# Mutating a nanobody against a Chloroflexota response regulator

The target is a response regulator transcription factor from a Chloroflexota bacterium.

Target sequence: MAPLKALVVDDSAPMREAMKEAMRSIRECLVVGEGGDGLEALELARQLRPDLVIMDINMPRMGGLEATRRLKVELPDTQVVLVSTSLEPEVREEALRCGGAACLEKGPELWQGLQAVVSQLAQLSPAS

Starting nanobody, numbered sequentially along the chain: QVQLQESGGGLVQAGGSLRLSCAASGTISRFHLLGWYRQAPGKEREFVAAIARNGITYYADSVKGRFTISRDNAKNTVYLQMNSLKPEDTAVYYCAVINPLWLSPEGALYWGQGTQVTVSS

The predicted pose of the binder on its target:
Amino acid sequence: MAPLKALVVDDSAPMREAMKEAMRSIRECLVVGEGGDGLEALELARQLRPDLVIMDINMPRMGGLEATRRLKVELPDTQVVLVSTSLEPEVREEALRCGGAACLEKGPELWQGLQAVVSQLAQLSPAS
Amino acid sequence: QVQLQESGGGLVQAGGSLRLSCAASGTISRFHLLGWYRQAPGKEREFVAAIARNGITYYADSVKGRFTISRDNAKNTVYLQMNSLKPEDTAVYYCAVINPLWLSPEGALYWGQGTQVTVSS
């Protein structure tokens, strides 16, 4: 089974490194790129055609919600998991309305949540 | 922009069978499910069954062993074979494109208009 190709997008370089390290422990995915805002996410997704984008909501220039809206139009096979420091019900509802596959809170449970999402999506991927 | 068109509903006696079909137009992600929810009068819409492009199936406990979901990927069509029907299966059945991470009705991305299934005793 080929791993899911993932992008990690967050405007914090330490956070990007932490997320890449956490994702290395998930056998079903491979991080193939990283970006610092929603515009970079769009450029990388067009180029790399990932299965999955892990994307922060609050970023300068273009945030994760707007990037998600655009990705769902341009690359409907790319699944977006949005992450936020605070997961208010209104934020979660808007993330799903924008076409996000899931919305996770940055905190002690984040990597367990990422592992669960990746495992469920990997089951649905066709064999390579 | 996915459109879903159900067919195959109707009236049947308890113990009988019906086969529902749902044709989808537009592009559906390989990570999304096609499937069915149902809503009986006065009740909330509930999950019935779903199938992924790769053939993995999901069933509500209330229909396991009686209903079979299948999919023709070339026609982008999903089928629900309903056997051993009971009056409790009476509902409007809705085809949906489903987020696999969110099987509640709030996670459905697109809905059909529904088809009535009535099971008489």

Every structure and binding effect described here is a computational prediction, not a measurement.

## Ile28Leu and Phe31Tyr

For this CDR1 mutant, predicted binding is weaker than for the starting sequence, which remains the parent. Phe31 lies against the target's Leu4, Asp51, Gln79, Leu121 and Ser125. Tyrosine adds a hydrogen bond to Asp51 and trades Leu4 for Leu124, while Leu28 only grazes Asp77. These contacts do not explain the loss.

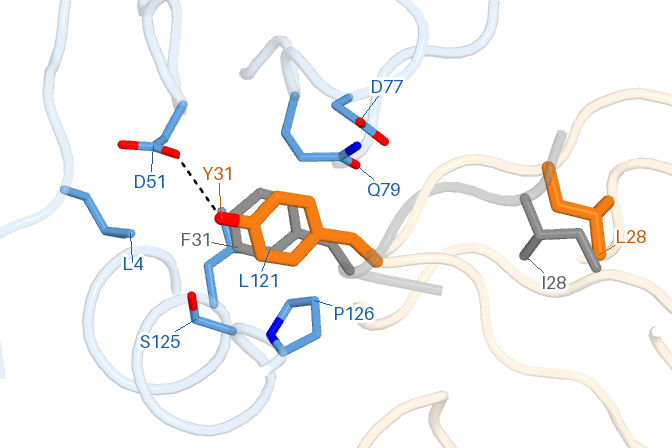
Phe31Tyr and Ile28Leu near target Asp51, Asp77 and Gln79, with old side chains gray, new ones orange and target residues blue. The close-ups each come from a single predicted structure, whose polar contacts are dashed; the discussion ignores those that don't recur across predictions.

## Arg30Asn, Leu33Ile and Leu101Lys

These changes hurt predicted binding badly, leaving no reliable pose. In the parent sequence, Arg30 of CDR1 forms salt bridges with the target's Asp51 and Asp77, and Leu101 of CDR3 rests on Ala101, Val117 and Gln120. Removing the first charge and putting another on a largely nonpolar patch could both be costly. Leu33 only brushes the target.

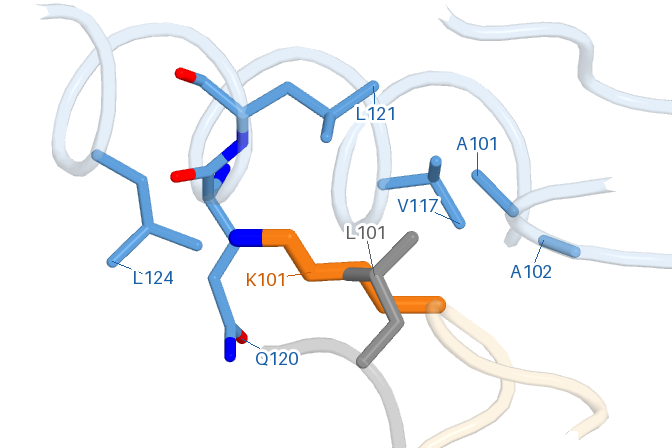
Leu101Lys beside target Ala101, Val117, Gln120 and Leu121.

## Phe31Tyr, Arg53Tyr and Leu103Gly

The model suggests that this mutant has higher affinity, and it becomes the parent sequence. Tyr31 hydrogen-bonds to the target's Asp51 and spreads against Asp77, Gln79, Leu121, Leu124, Ser125 and Pro126. In CDR2, Tyr53 reaches Pro126, where arginine had no stable contact, while position 103 makes none before or after. Binder Arg30 gives up its salt bridge to Asp51. The added aromatic packing plausibly helps, but no single mutation can take the credit.

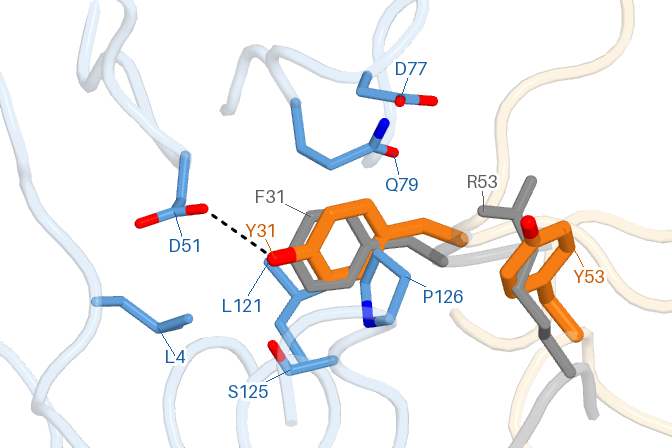
Phe31Tyr and Arg53Tyr near target Asp51, Gln79, Leu121 and Pro126.

## Arg30Asn and Asn54Ile

This pair is expected to lower affinity sharply, and the binder's placement becomes uncertain. Asparagine cannot reproduce Arg30's salt bridge to the target's Asp77. Isoleucine has no polar group to replace the hydrogen bonds from Asn54, in CDR2, to the target backbone at Gln123, Leu124 and Ser125.

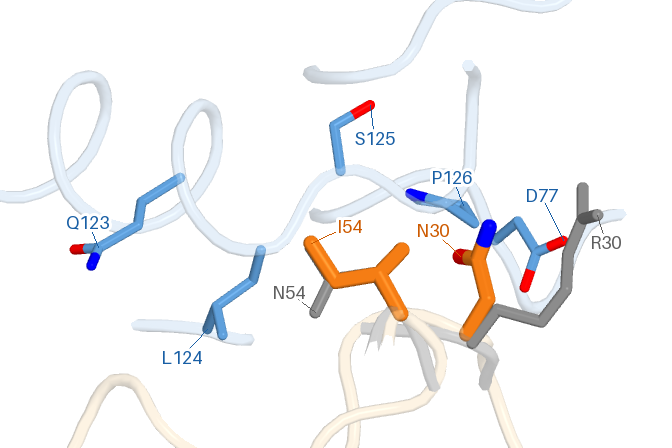
Asn54Ile and Arg30Asn laid onto the parent's pose, near target Asp77 and Gln123 to Pro126.

## Arg30Tyr, Tyr58Arg and Leu101Asn

Here the predicted result is a large loss relative to the parent sequence, without a dependable pose. Tyr30 lacks the charge that pairs with target Asp77, and asparagine is probably too polar for the patch Leu101 covers, including Val117 and Leu121. Binder Tyr58 has only a glancing contact to lose.

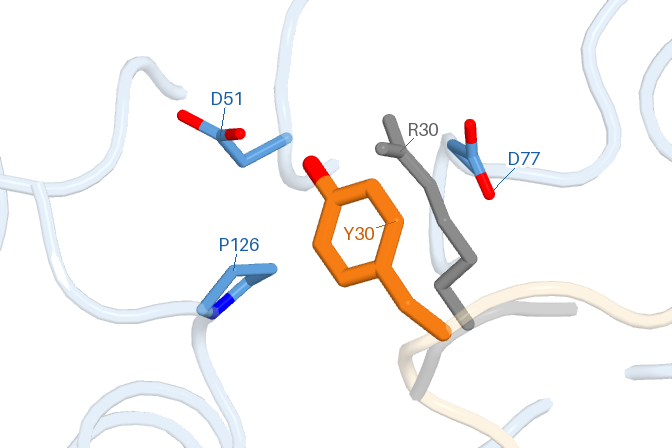
Arg30Tyr beside target Asp51, Asp77 and Pro126.

## Ile56Arg and Ser104Thr

These changes are roughly neutral for predicted binding, and the parent sequence stays. Ile56 in CDR2 leans on the target's Gln123, whereas arginine only skims Gln123 and Leu124. Position 104 has no lasting contact either way. Binder Asn54 and Pro100 each lose a hydrogen bond, apparently at little net cost.

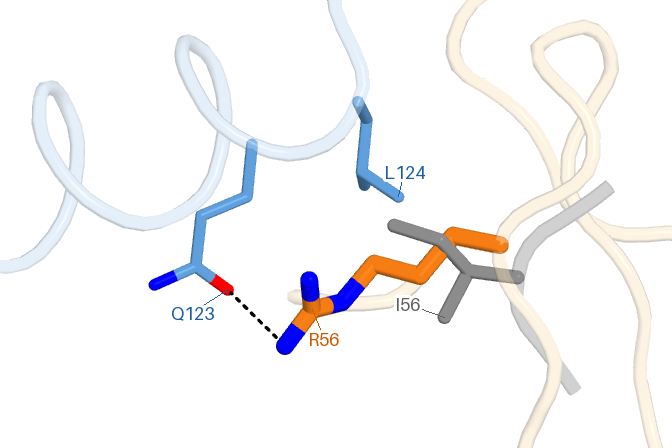
Ile56Arg beside target Gln123 and Leu124.

## Ser29Gly and Tyr31Arg

The model puts this mutant's affinity far below the parent's and cannot place it with confidence. Glycine removes the hydroxyl from Ser29, which hydrogen-bonds to the target's Gln79 and the Pro76 backbone. Arg31 could in principle pair with Asp51, but a flexible, charged chain is probably a poor substitute for a ring against Leu121 and Leu124.

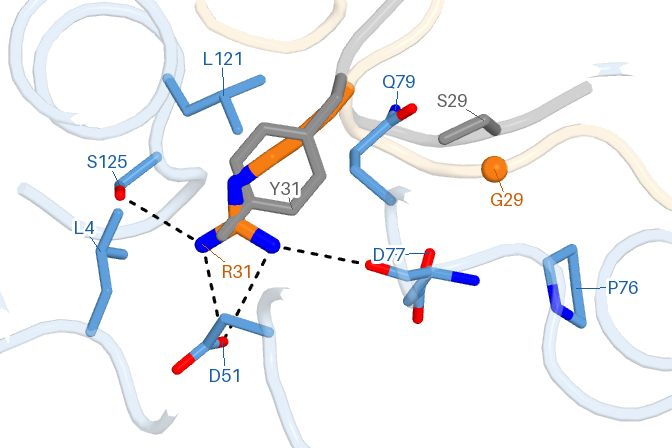
Tyr31Arg and Ser29Gly near target Asp51, Pro76, Gln79 and Leu121.

## Tyr31Met and His32Thr

These mutations are expected to reduce affinity greatly, and no convincing pose emerges. Methionine is hydrophobic but has neither tyrosine's flat face nor its hydroxyl for target Asp51. Binder His32 only grazes Gln79, so position 31 is the likelier cause.

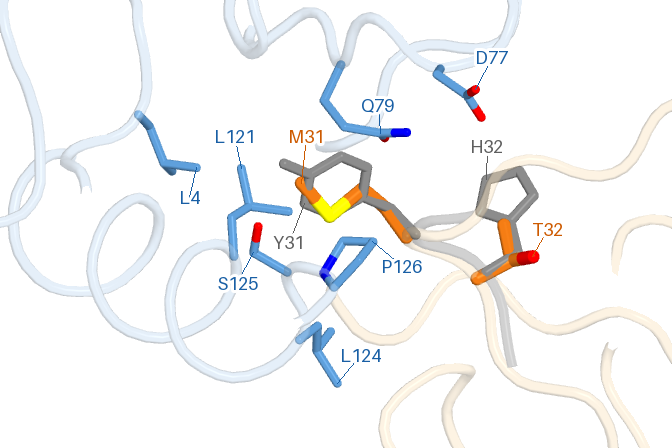
Tyr31Met and His32Thr near target Gln79, Leu121 and Leu124.

## Arg30His, Asn54Thr and Leu101Phe

Predicted binding falls far short of the parent's, with no trustworthy pose. Histidine is shorter than arginine and mostly neutral, so it is a poor partner for target Asp77. Threonine may not reach the backbone that Asn54 binds, and phenylalanine may crowd the space Leu101 fills.

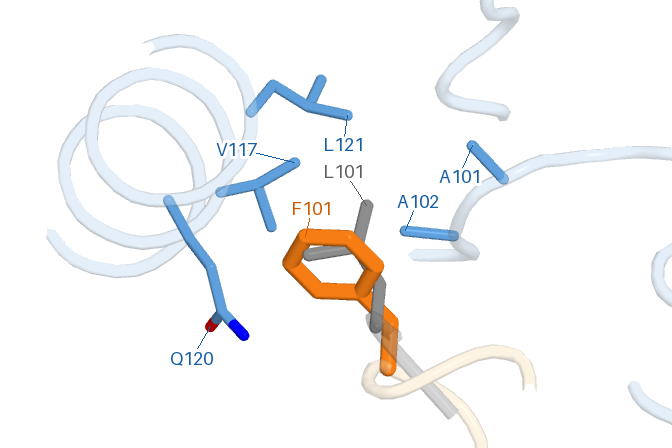
Leu101Phe beside target Ala101, Val117 and Leu121.

## Tyr31Phe, Pro100Gly and Trp102Pro

This combination hurts predicted binding severely, and the pose shifts. Phe31 loses the hydrogen bond to target Asp51. In CDR3, Gly100 gives up proline's packing on Leu124 and its backbone hydrogen bond to Gln120. Pro102 keeps none of tryptophan's broad contact with Arg92, Ala95, Leu96 and the neighboring residues. Removing one proline and adding another may also reshape the loop.

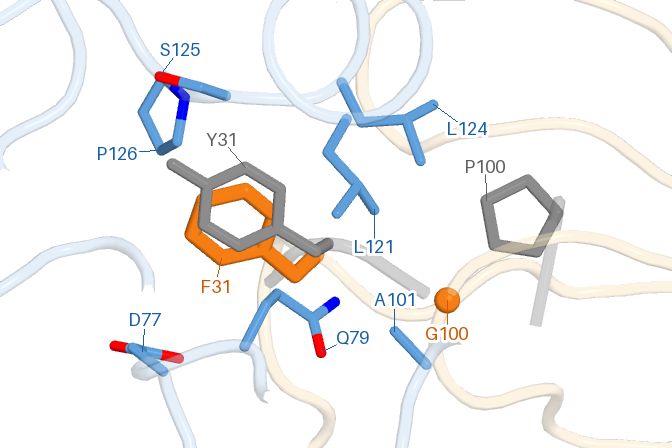
Tyr31Phe and Pro100Gly near target Gln79, Ala101, Leu121 and Leu124.

## Ile28Leu and Trp102Leu

The model suggests higher affinity for this mutant, which becomes the new parent sequence. Leu28 lightly touches the target's Pro76 and Asp77, where isoleucine had no stable contact. Leu102 rests on Leu96 alone, giving up tryptophan's wider packing and its hydrogen bonds to the backbone of target Gly100 and Ala101. Leucine against leucine is a reasonable match, but the contacts do not account for the gain.

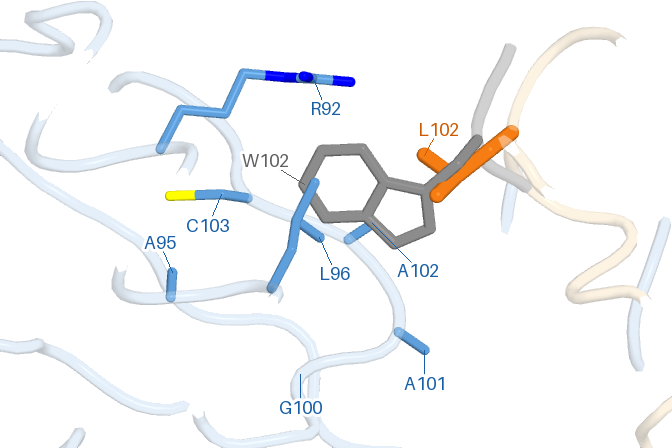
Trp102Leu beside target Arg92, Leu96, Gly100 and Ala101.

## Leu28Ile, Tyr31Phe and Leu102Trp

These reversions are expected to lower affinity substantially. Trp102 recovers its backbone hydrogen bonds and Ile28 brushes target Asp77, but Phe31 loses tyrosine's contacts with Asp51, Leu124 and Pro126. This mutant differs from the previous parent only at position 31, so the size of the drop suggests that the hydroxyl matters in this background.

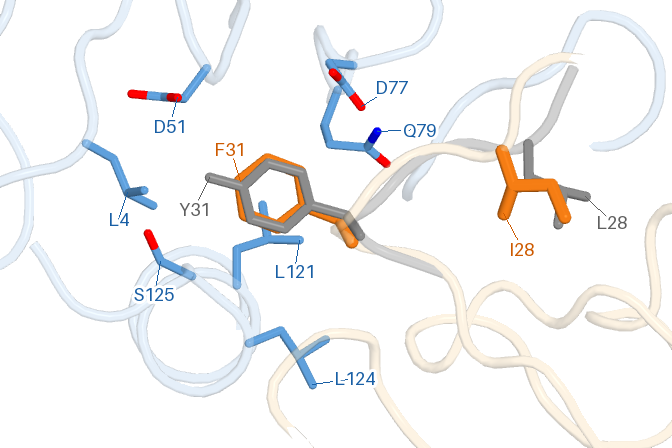
Tyr31Phe and Leu28Ile near target Asp51, Asp77, Gln79 and Leu124.

## Leu28Phe, Tyr31Glu and Glu106Leu

The prediction is a large loss of binding and a different pose. Glu31 ends up at the target's Ser12, Pro14 and Met15, perhaps because the original site would put its charge beside Asp51. Leu106 loses the salt bridge that the parent's Glu106, in CDR3, makes with target Arg92. Phe28 finds no stable contact.

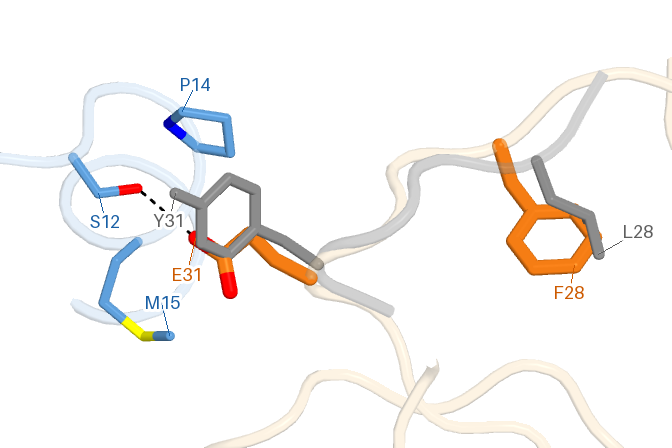
Tyr31Glu and Leu28Phe, with the old binder laid onto the new pose, near target Ser12, Pro14 and Met15.

## Ser29Arg, Leu33Phe and Leu102Tyr

These changes do major damage to predicted binding and leave the pose unresolved. All three enlarge a contact residue: Ser29 bonds to the target's Pro76 and Gln79, Leu33 sits on Leu124, and Leu102 on Leu96. Since position 102 has accommodated tryptophan, crowding in CDR1 seems more likely.

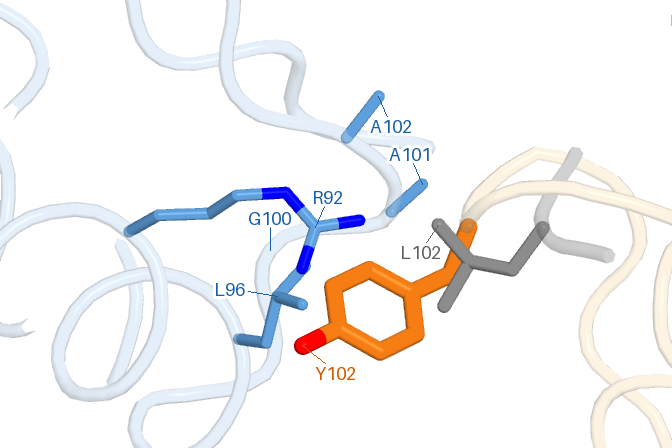
Leu102Tyr laid onto the parent's pose, near target Arg92, Leu96 and Ala101.

## Tyr31Leu and Ile56Leu

The model leaves this mutant's affinity much lower than the parent's and settles on no pose. Leu31 can offer neither a ring nor a hydrogen bond to target Asp51. Position 56, against Gln123, has already tolerated arginine, so suspicion falls mainly on position 31.

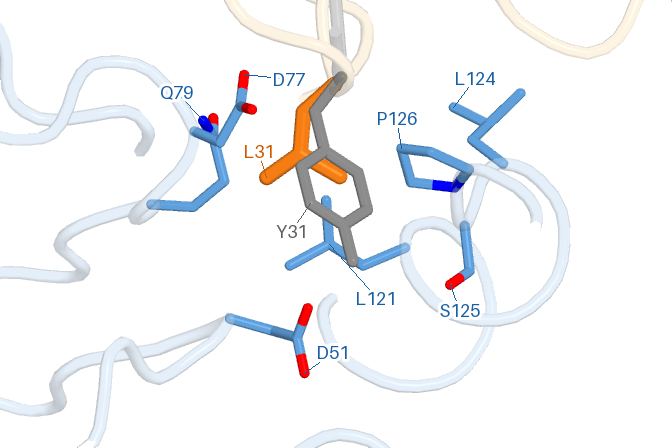
Tyr31Leu laid onto the parent's pose, near target Asp51, Gln79 and Leu121.

## Arg30Trp and Asn54Gln

This pair is expected to weaken binding considerably. Trp30 keeps the backbone hydrogen bond to target Asp77 and packs widely, from Gln79 to Pro126, but the salt bridge is gone. Gln54 keeps the hydrogen bond to Gln123 and loses those to Leu124 and Ser125, while binder Thr27 and Ser29 lose their hold on Pro76. Extra packing seems not to repay the lost polar contacts.

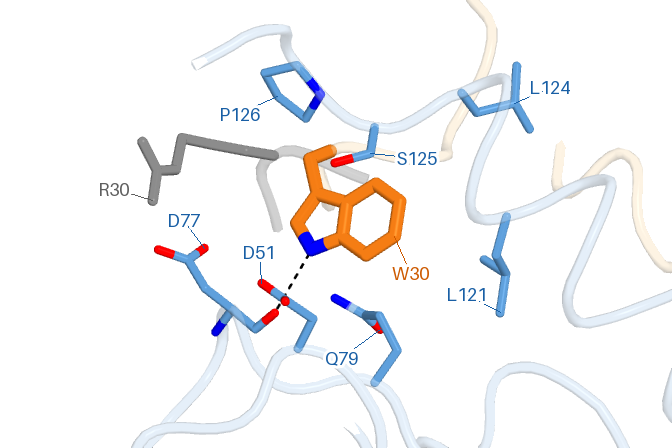
Arg30Trp beside target Asp77, Gln79, Leu124 and Pro126.

## Thr27Val, Tyr31Arg and Glu106Gln

Predicted binding is far weaker than the parent's, with no credible pose. Valine is similar in shape to Thr27, which lies on target Pro76. Arg31 again removes the ring, and Gln106 lacks the charge to pair with target Arg92; either could be responsible.

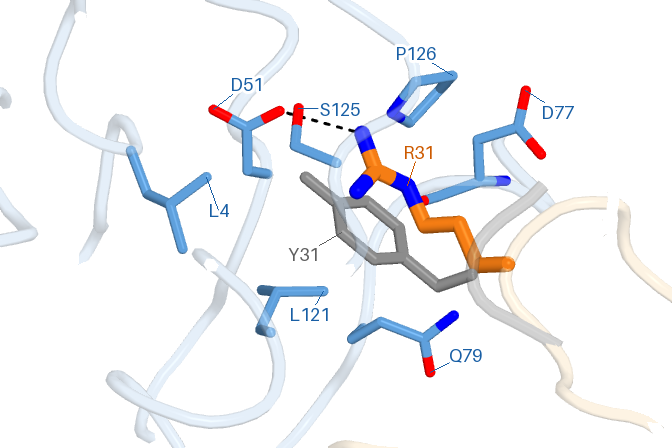
Tyr31Arg beside target Asp51, Gln79 and Leu121.

## What the predictions favor for this target

The best design carries Ile28Leu, Phe31Tyr, Arg53Tyr, Trp102Leu and Leu103Gly. Its interface is modelled with confidence, and it is predicted to bind far better than the starting nanobody.

Final sequence: QVQLQESGGGLVQAGGSLRLSCAASGTLSRYHLLGWYRQAPGKEREFVAAIAYNGITYYADSVKGRFTISRDNAKNTVYLQMNSLKPEDTAVYYCAVINPLLGSPEGALYWGQGTQVTVSS

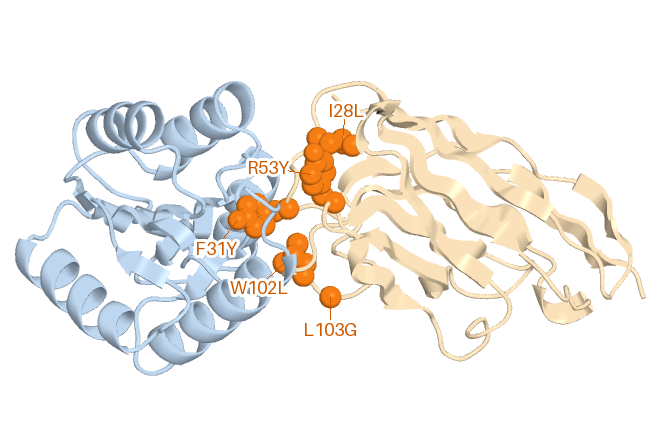
The final complex, with the target pale blue, the binder pale orange and the side chains that differ from the start as orange spheres.

In CDR1, the predictions favor tyrosine at 31, with its ring against the target's Leu121 and Leu124 and its hydroxyl on Asp51, although it did not help in every combination. Beside it, they favor arginine at 30 for target Asp77 and a small hydroxyl side chain at 29 for Pro76 and Gln79.

In CDR2, they favor asparagine at 54 for the target backbone from Gln123 to Ser125, and an aromatic residue at 53 against Pro126. In CDR3, they favor proline at 100 on target Leu124, leucine at 101 on Val117 and Leu121, leucine at 102 on Leu96, and an acid at 106 for Arg92. Binder positions 56 and 104 appear more permissive.

The changes to avoid are removing the ring at 31, neutralizing 30 or 106, replacing Asn54 and making 101 polar. Because mutations came in groups, these preferences remain inferences. A larger contact surface is not enough in itself, since the best design has leucine at 102 where tryptophan touches much more of the target.